Antibody Fv variants against a Bacteroidota PLAT domain-containing protein

Target, a PLAT domain-containing protein from Bacteroidota (possibly a single domain of it): MQELNDLELSLLEGLTAKYPQLQSHILFLKVSERKATGEGLDVTLEYVVFNNEFDDTNALFSNGENIEIKGLKEGLSYVIDVTMGQITSIEFSTYKEKWDGKLTDFKILKAE

Starting Fv: VH: QVQLVQSGAEVKKPGASVKVSCKASGYNFLHSPMHWVRQAPGQGLEWMGVIYPSSGKKKYNEKFRGKATMTSDTSASTAYMELSSLRSDDTAVYYCARMNRIDTDSSYWGQGTTVTVSS VL: DIVMTQSPSTLSASVGDRVTITCKASQDVNNWLAWYQQKPGKAPKLLISDASTLQSGVPSRFSGSGSGTEFTLTISSLQPDDFATYFCQQYQNVPYTFGQGTKLEIK

The predicted pose of the binder on its target:
């Protein structure tokens, strides 16, 4: 399993602003898979050695920020899935542009 | 300006299905989630689910699991909600709504689609 | 599911009155609560988000307060246009449930 990158960490910090009870989860999250989909990237998250008290948080989260990536005209949107108190995935999508799924030279732009 | 325009009223028999459309304009359809809410005659509002059109990711109210199916057509900026195995208690007005991003709150609702299920 | 309970279910009031509607959540929703106004035959209209943030174009006589499990919508001086049904909604946790509604009627 791989470490979270800076973009993933930044977006998860945004999530924990709404769900402070999930802040302690970040240290135990690893990336089990980053799967490029042609016009997006599906990041699957897994916990390593985490004993969590009951939390029934169930949400799809985005602050609506656009993520600027070199080589994409319109950038990326994202959504984070929280199911049964666990942060399970981050899914990035382009605006119908082909993309290799590489998260390089990004800038997070505030929502319009 | 943001607009959500829904398909017209439907009259259905029990056991049939219906697909309600919600065409969005005036904003970036791919960046905002779409919610579905129903209101039975003389009743309150029930949240049915949310779909993120860009990823196709969705969550349902468990009450509507197996009843409702949310989809979207990003090329047409249109969200759909299909109801299957209709019963008389599915009679309601069905709304699509853009309930905004967490840090900004603009709420835009479709005009509603009346679905009547009667024998 | 988080149950949202509004009180009162029906409220009779006169123009100029100060009215208060309460919404209680069955569990902590922080400040992730909205208030909606709905008139017959119309879609709901968002008044207040994040418990207390007044929406653009909504008159300043509307205010929201509260956090956690108890929330209040206040209309400081009731106007004729305010006779409607009011709903709270939590969006902390799916399903993003609504209260049962409060019908505000002219006395």
């Amino acid at each position: 399993m791989q470490e979270l990158n800076d973009l993933e960490l930044s977006l998860l910090e945004g999530l924990t602003a709404k769900y402070p009870q999930l802040q302690s989860h970040i240290l135990f999250l690893k990336v089990s898979e980053r799967k490029a989909t042609g016009e997006g990237l599906d990041v699957t998250l897994e916990y390593v050695v985490f004993n969590n008290e009951f939390d029934d948080t169930n949400a799809l989260f985005s602050n609506g920020e656009n993520i600027e990536i070199k080589g994409l005209k319109e950038g990326l949107s994202y959504v984070i899935d929280v199911t049964m108190g666990q942060i399970t995935s981050i899914e990035f999508s382009t605006y119908k542009e082909k993309w290799d799924g590489k998260l390089t030279d990004f800038k997070i732009l505030k929502a319009e | 300006q943001v607009q959500l325009v829904q398909s017209g009223a439907e009259v259905k028999k029990p056991g049939a299905s219906v697909k309600v459309s919600c065409k969005a304009s005036g904003y970036n359809f791919l960046h905002s989630p779409m919610h579905w809410v129903r209101q039975a005659p003389g009743q309150g509002l029930e949240w049915m689910g949310v779909i993120y059109p860009s990823s196709g990711k969705k969550k349902y109210n468990e009450k509507f699991r197996g009843k409702a199916t949310m989809t979207s057509d990003t090329s047409a900026s249109t969200a759909y909600m299909e109801l299957s195995s209709l019963r008389s208690d599915d009679t309601a007005v069905y709304y699509c709504a853009r309930m905004n991003r967490i840090d900004t709150d603009s709420s835009y609702w479709g005009q509603g689609t009346t679905v009547t299920v009667s024998s | 599911d988080i149950v949202m309970t509004q009180s009162p279910s029906t409220l009779s009031a006169s123009v100029g009155d100060r009215v208060t509607i309460t919404c209680k959540a069955s569990q902590d929703v922080n400040n992730w609560l909205a208030w909606y106004q709905q008139k017959p035959g119309k879609a709901p209209k968002l008044l207040i988000s994040d418990a207390s943030t007044l929406q653009s174009g909504v008159p300043s006589r509307f205010s929201g307060s509260g956090s956690g499990t108890e929330f209040t919508l206040t209309i400081s001086s009731l106007q004729p246009d305010d006779f409607a049904t009011y709903f709270c909604q939590q969006y902390q946790n799916v399903p993003y449930t609504f209260g049962q509604g409060t019908k505000l009627e002219i006395k």

The prefixes H: and L: mark the antibody's heavy and light chains, and residues without a prefix belong to the target. Numbering is sequential along each chain.

The site centred on target strands that presented hydrophobic L60, F61 and V79, acidic D81 and E91, and the hydroxyls of S77, T83 and S93. It also took in K18 on a helix, the adjacent Y19, and loops at D56 to N58, S62 to E65 and T94 to K96.

No assay was involved: the structures and the outcomes judged from them were all computed. Each candidate was made from and compared with the working design, meaning the best variant up to that point.

1. H:Y52L was predicted to bind worse than the starting Fv. In CDR-H2, the tyrosine had rested against L60, S62 and V79, and of these the leucine reached only V79. Some CDR-L3 packing on Y19 and N58 also disappeared. Leucine kept the hydrophobic character but probably could not cover as much of this surface as the aromatic ring. The starting Fv remained the working design.

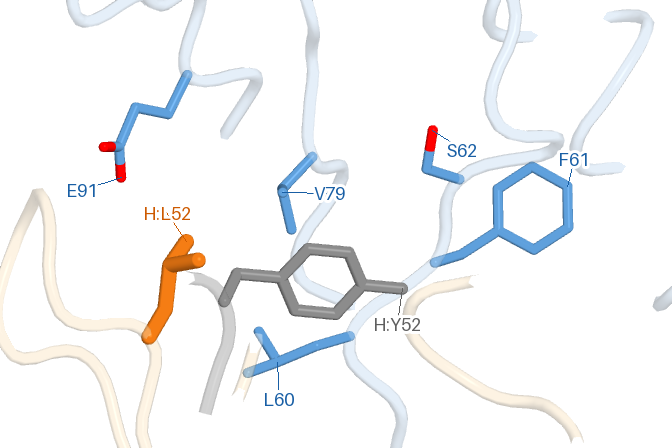
H:Y52L with target residues L60, F61, S62, V79 and E91, showing the old side chain in gray, the new one in orange and the target in blue. Throughout, dashed lines are the polar contacts of just the one model drawn; the text counts only contacts that most of the models share.

2. L:W32I+L:N93K made predicted binding far weaker, and the pair was dropped. L:W32 in CDR-L1 had lain against K18 and hydrogen-bonded to its backbone. L:N93 in CDR-L3 had bonded to the backbone of D56 and N58 while touching T57 and N58. The edited Fv could not be placed reliably on the target, so its contacts were unknown. Losing either the indole or the short amide could have mattered, and their effects were not separated.

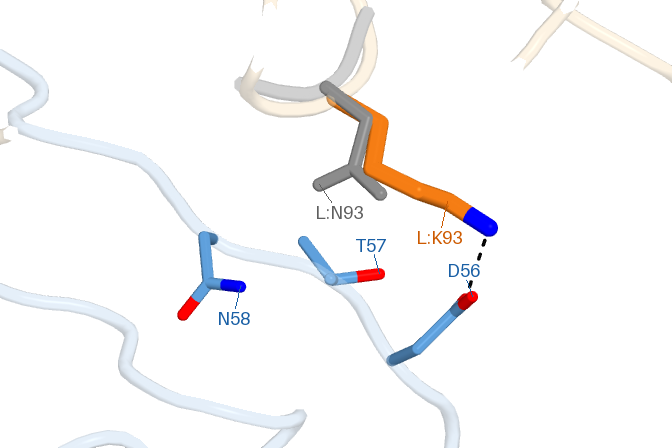
L:N93K with target residues D56, T57 and N58.

3. L:Y91H was predicted to bind better. This CDR-L3 position already held K18 through a backbone hydrogen bond, and histidine added a bond from its side chain. Meanwhile, H:N28 lost contact with Y95 and H:H31 with S77. An unprotonated imidazole nitrogen can accept a hydrogen bond from lysine, but the smaller ring may also simply have fitted better. The edit entered the working design.

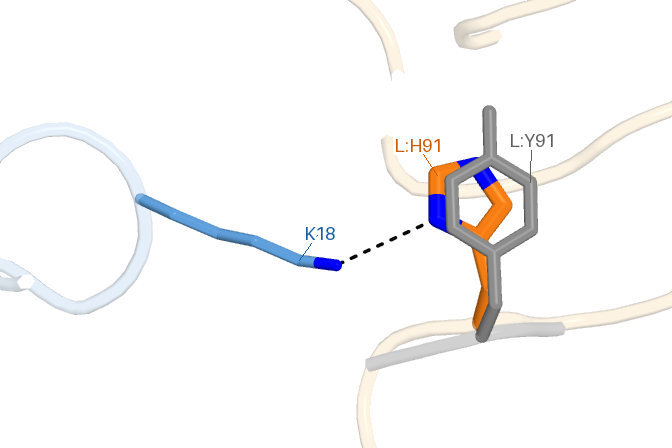
L:Y91H beside target residue K18.

4. With H:S54P+H:R101Q, predicted binding was stronger. In CDR-H2, serine's hydrogen bond to S77 gave way to proline packing against S93. In CDR-H3, arginine had put a positive charge near the likewise positive K18, whereas glutamine bonded to the L60 backbone and used its own backbone to bond to K18. CDR-H1 also gained contacts with G64, S77 and Y95, while H:Y52 came off L60. Relief of charge repulsion was a plausible cause, although neither edit was tested alone. Both were carried forward.

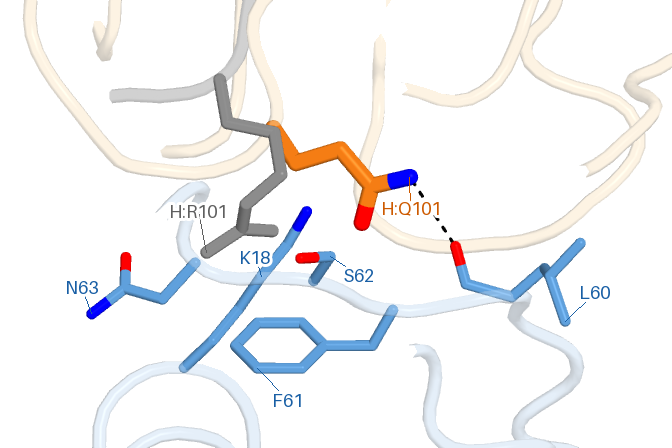
H:R101Q with target residues K18, L60, F61, S62 and N63.

5. H:L30G left predicted binding about the same. The CDR-H1 leucine had leaned on Y95 and K96, with its backbone bonded to S77. Glycine made no consistent contact, and neighbouring H:H31 let go of G64 and N66. These interactions apparently added little overall, a reminder that a visible contact need not be an important one. The working design kept leucine.

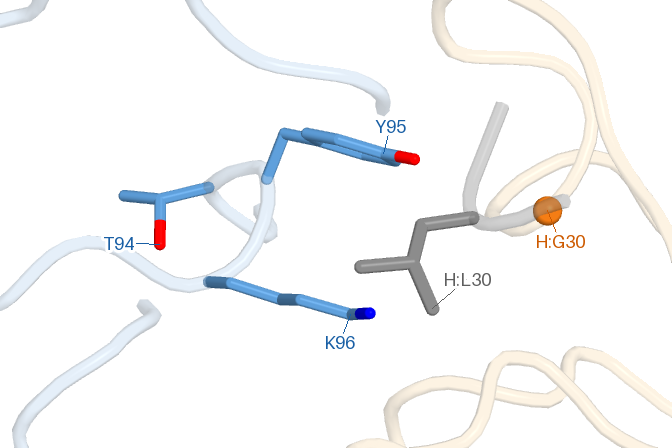
H:L30G near target residues T94, Y95 and K96.

6. H:P33K was predicted to be harmless, with no gain to carry forward. Proline in CDR-H1 had only grazed V79, while lysine reached far enough to pack against L60 and V79. The bond from H:H31 to G64 was lost. Any benefit from lysine's hydrocarbon stem may have been offset by the cost of bringing a charge to a hydrophobic patch.

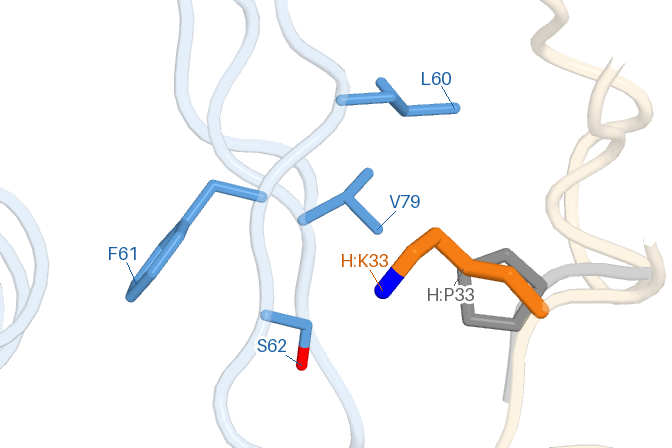
H:P33K with target residues L60, F61, S62 and V79.

7. L:Y96G was predicted to bind about as well as the working design and was not adopted. The CDR-L3 tyrosine had made only glancing contact with N58, A59 and L60, and glycine had no lasting contact with the target. That a whole aromatic ring could go suggested it contributed little to this interface.

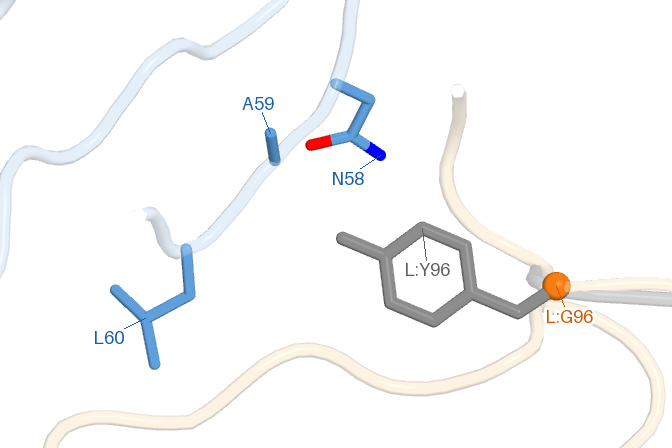
L:Y96G near target residues N58, A59 and L60.

8. H:K59V was predicted to bind far more weakly. This CDR-H2 lysine had formed a salt bridge with D81, hydrogen-bonded to N58, T83 and the V82 backbone, and run along N58, A59 and L60. Valine merely brushed L60, and contacts elsewhere with K96, K18 and T57 were lost too. A short, nonpolar side chain probably lacked both the reach and the charged tip suited to this polar cluster. Lysine stayed.

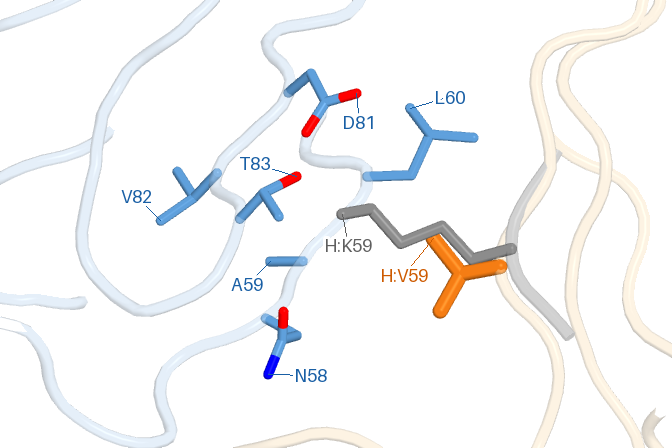
H:K59V with target residues N58, A59, L60, D81, V82 and T83.

9. H:K57I+H:Q101N brought no real change in predicted binding. In CDR-H2, isoleucine preserved lysine's packing against L60, D81 and E91 but gave up the salt bridges to those acids. In CDR-H3, asparagine bonded to K18 but lacked glutamine's bond to the L60 backbone. Unless the edits compensated for each other, the charge on H:K57 was dispensable, and a shorter neutral amide served at H:101. Neither edit was kept.

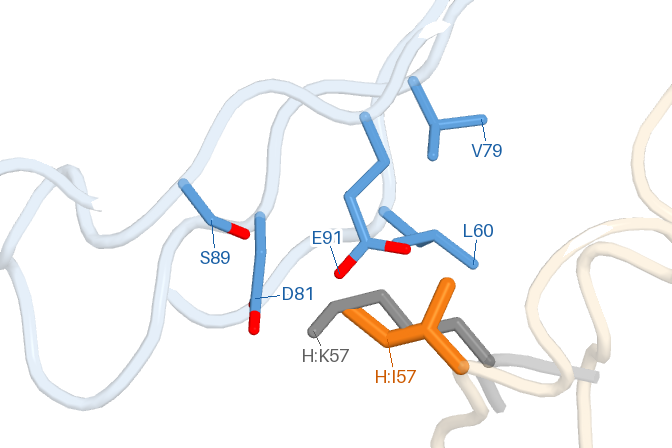
H:K57I with target residues L60, V79, D81, S89 and E91.

10. For H:V50F, predicted binding was much weaker, and the edit was discarded. Valine and phenylalanine each touched L60 from this CDR-H2 position, so the differences lay with the neighbours. H:Y52 lost its packing on Y78 and its hydrogen bond to S93, and H:K57 no longer packed against E91. The bulky ring probably crowded the loop and shifted these side chains.

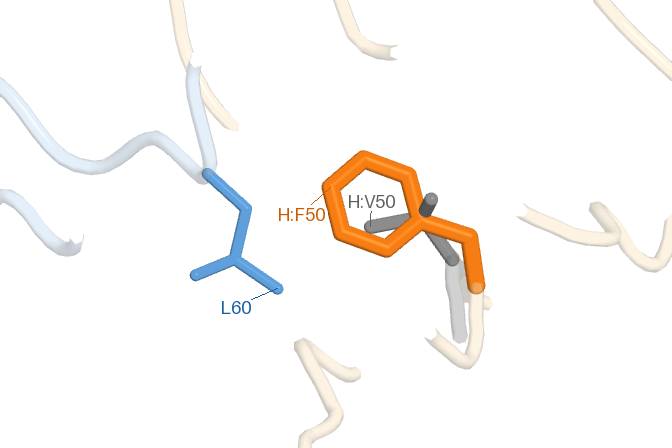
H:V50F beside target residue L60.

11. H:H31N+H:S55F was predicted to be harmful. The CDR-H1 histidine had bonded to the G64 backbone and rested on N66, while asparagine only skimmed G64, E65 and S77. In CDR-H2, phenylalanine traded serine's hydrogen bond to E91 for broad packing over Y78, V79, E91, F92 and S93. H:Y52 gained contact with L60 at the expense of interactions with S77 and Y78, and H:V50 came off L60. The added surface may not have repaid the lost polar bonds, though either edit could have been responsible. The working design was unchanged.

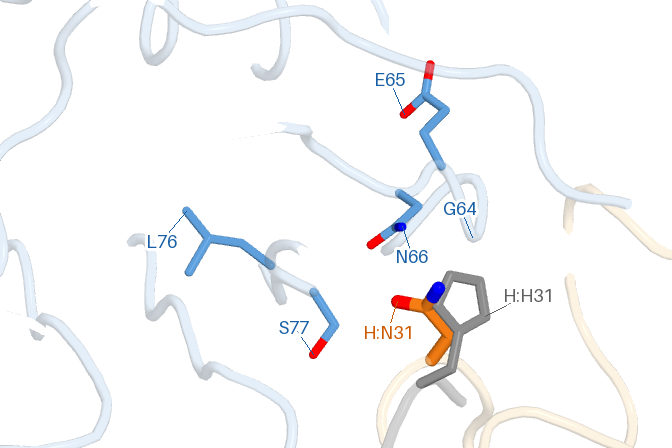
H:H31N with target residues G64, E65, N66, L76 and S77.

12. H:Y52I was predicted to bind far worse. In the working design, the tyrosine now hydrogen-bonded to S77, S93 and the backbone of S77 and Y78, and lay against Y78 and V79. Isoleucine offered only nonpolar contact with L60 and V79, and nearby contacts also shifted, including the loss of H:I102 packing on N63. Together with candidate 1, this suggested that an aliphatic side chain could not replace the long, hydroxyl-tipped ring. Tyrosine was retained.

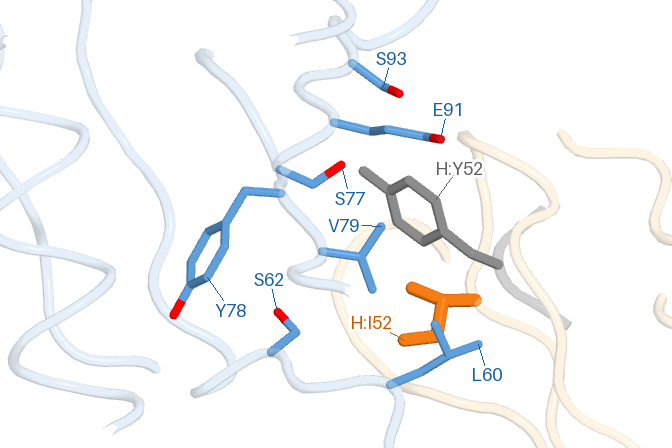
H:Y52I with target residues L60, S62, S77, Y78, V79, E91 and S93.

13. H:K59Y+L:V94T weakened predicted binding greatly and was set aside. Tyrosine kept much of lysine's footprint, bonding to D81, T83 and the V82 backbone, but lost the salt bridge and the contacts with N58. In CDR-L3, valine had paired backbone to backbone with N58 and packed against it, while threonine showed only a hydrogen bond to that backbone. The result fitted a need for positive charge at H:59, as in candidate 8, but the light-chain edit may have shared the cost.

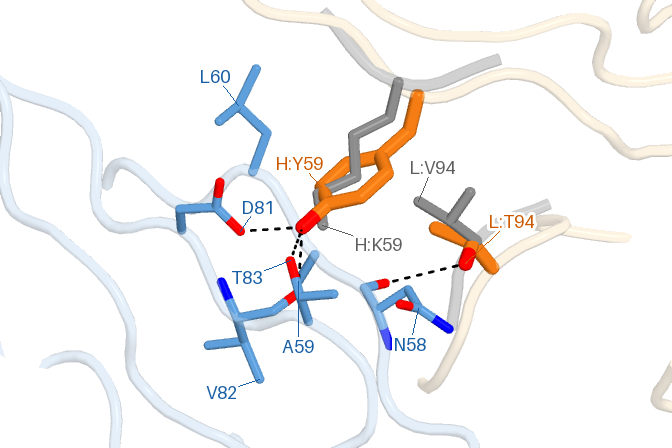
H:K59Y+L:V94T with target residues N58, A59, L60, D81, V82 and T83.

14. H:L30Y was predicted to bind neither better nor worse. Leucine's packing against Y95 and K96 dwindled to a light touch with tyrosine, and the backbone bond to S77 went. H:H31 picked up contact with S77 and lost its bond to G64. Since glycine had also been tolerated, side-chain size seemed to matter little at this CDR-H1 position. Leucine remained in place.

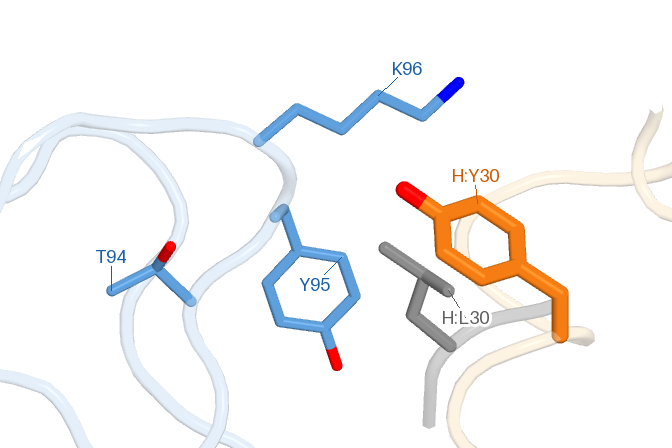
H:L30Y near target residues T94, Y95 and K96.

15. H:P33M was predicted to bind more tightly and joined the working design. Where proline had hardly reached V79, methionine extended from CDR-H1 onto L60 and F61. A backbone bond from framework residue H:T74 to K96 was lost. Lysine had brought no gain here in candidate 6, so length alone seemed insufficient. The likelier advantage was a flexible, uncharged side chain that could settle against the leucine and the aromatic ring.

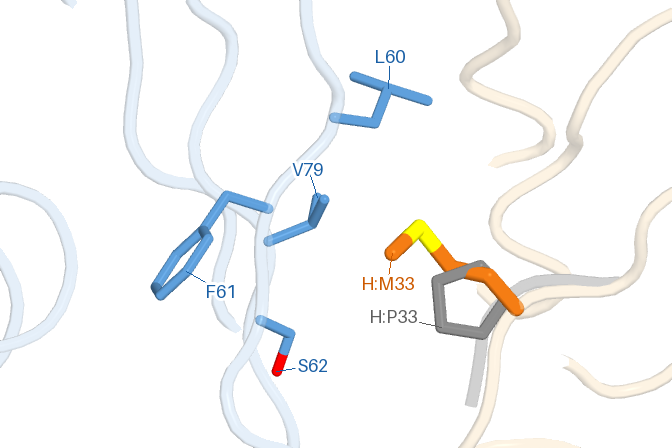
H:P33M with target residues L60, F61, S62 and V79.

16. After L:H91L, predicted binding was essentially unchanged, and histidine was kept. Leucine preserved the backbone bond from CDR-L3 to K18 but could not make the side-chain one. That argued against the extra hydrogen bond as the main reason for the gain in candidate 3. Replacing the bulkier tyrosine may have mattered more, although the contacts did not settle the question.

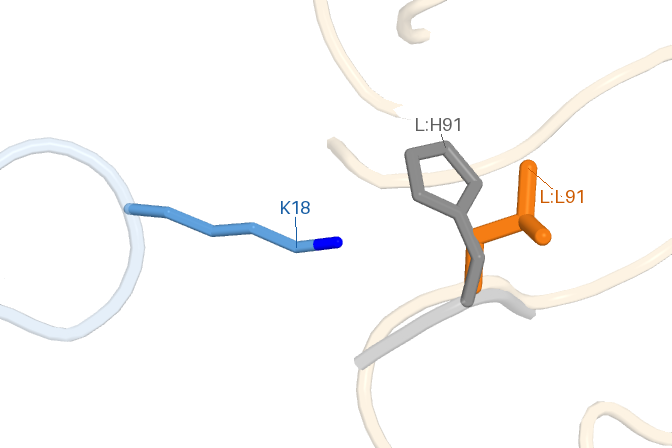
L:H91L beside target residue K18.

The best design overall carried H:P33M+H:S54P+H:R101Q+L:Y91H. It was predicted to bind far better than the starting Fv, and its interface was modelled with confidence.

Its sequence: VH: QVQLVQSGAEVKKPGASVKVSCKASGYNFLHSMMHWVRQAPGQGLEWMGVIYPPSGKKKYNEKFRGKATMTSDTSASTAYMELSSLRSDDTAVYYCARMNQIDTDSSYWGQGTTVTVSS VL: DIVMTQSPSTLSASVGDRVTITCKASQDVNNWLAWYQQKPGKAPKLLISDASTLQSGVPSRFSGSGSGTEFTLTISSLQPDDFATYFCQQHQNVPYTFGQGTKLEIK

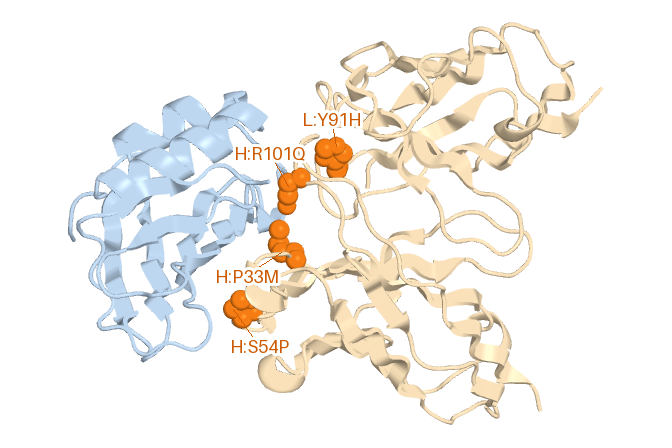
The whole final complex, with the target in pale blue, the Fv in pale orange and the side chains that differ from the start as orange spheres.

The predictions favored a binder anchored through CDR-H2, with lysine at H:59 reaching D81 and its polar neighbours, tyrosine at H:52 spanning V79, S77 and S93, and a small side chain such as valine at H:50. They also favored a flexible hydrophobic residue at H:33 against L60 and F61. Around K18, the preferred designs had histidine or leucine at L:91 and a neutral amide at H:101, although the gain on removing arginine was never separated from that of proline at H:54. L:W32, L:N93, L:V94 and H:H31, which all gripped target backbone, looked worth preserving along with H:S55, on the evidence of paired edits only.

H:30, L:96 and probably H:57 left room for variation. For strong predicted binding, the things to avoid were aliphatic replacements at H:52, loss of the lysine at H:59, a bulky ring at H:50 and, more tentatively, a positive charge next to K18.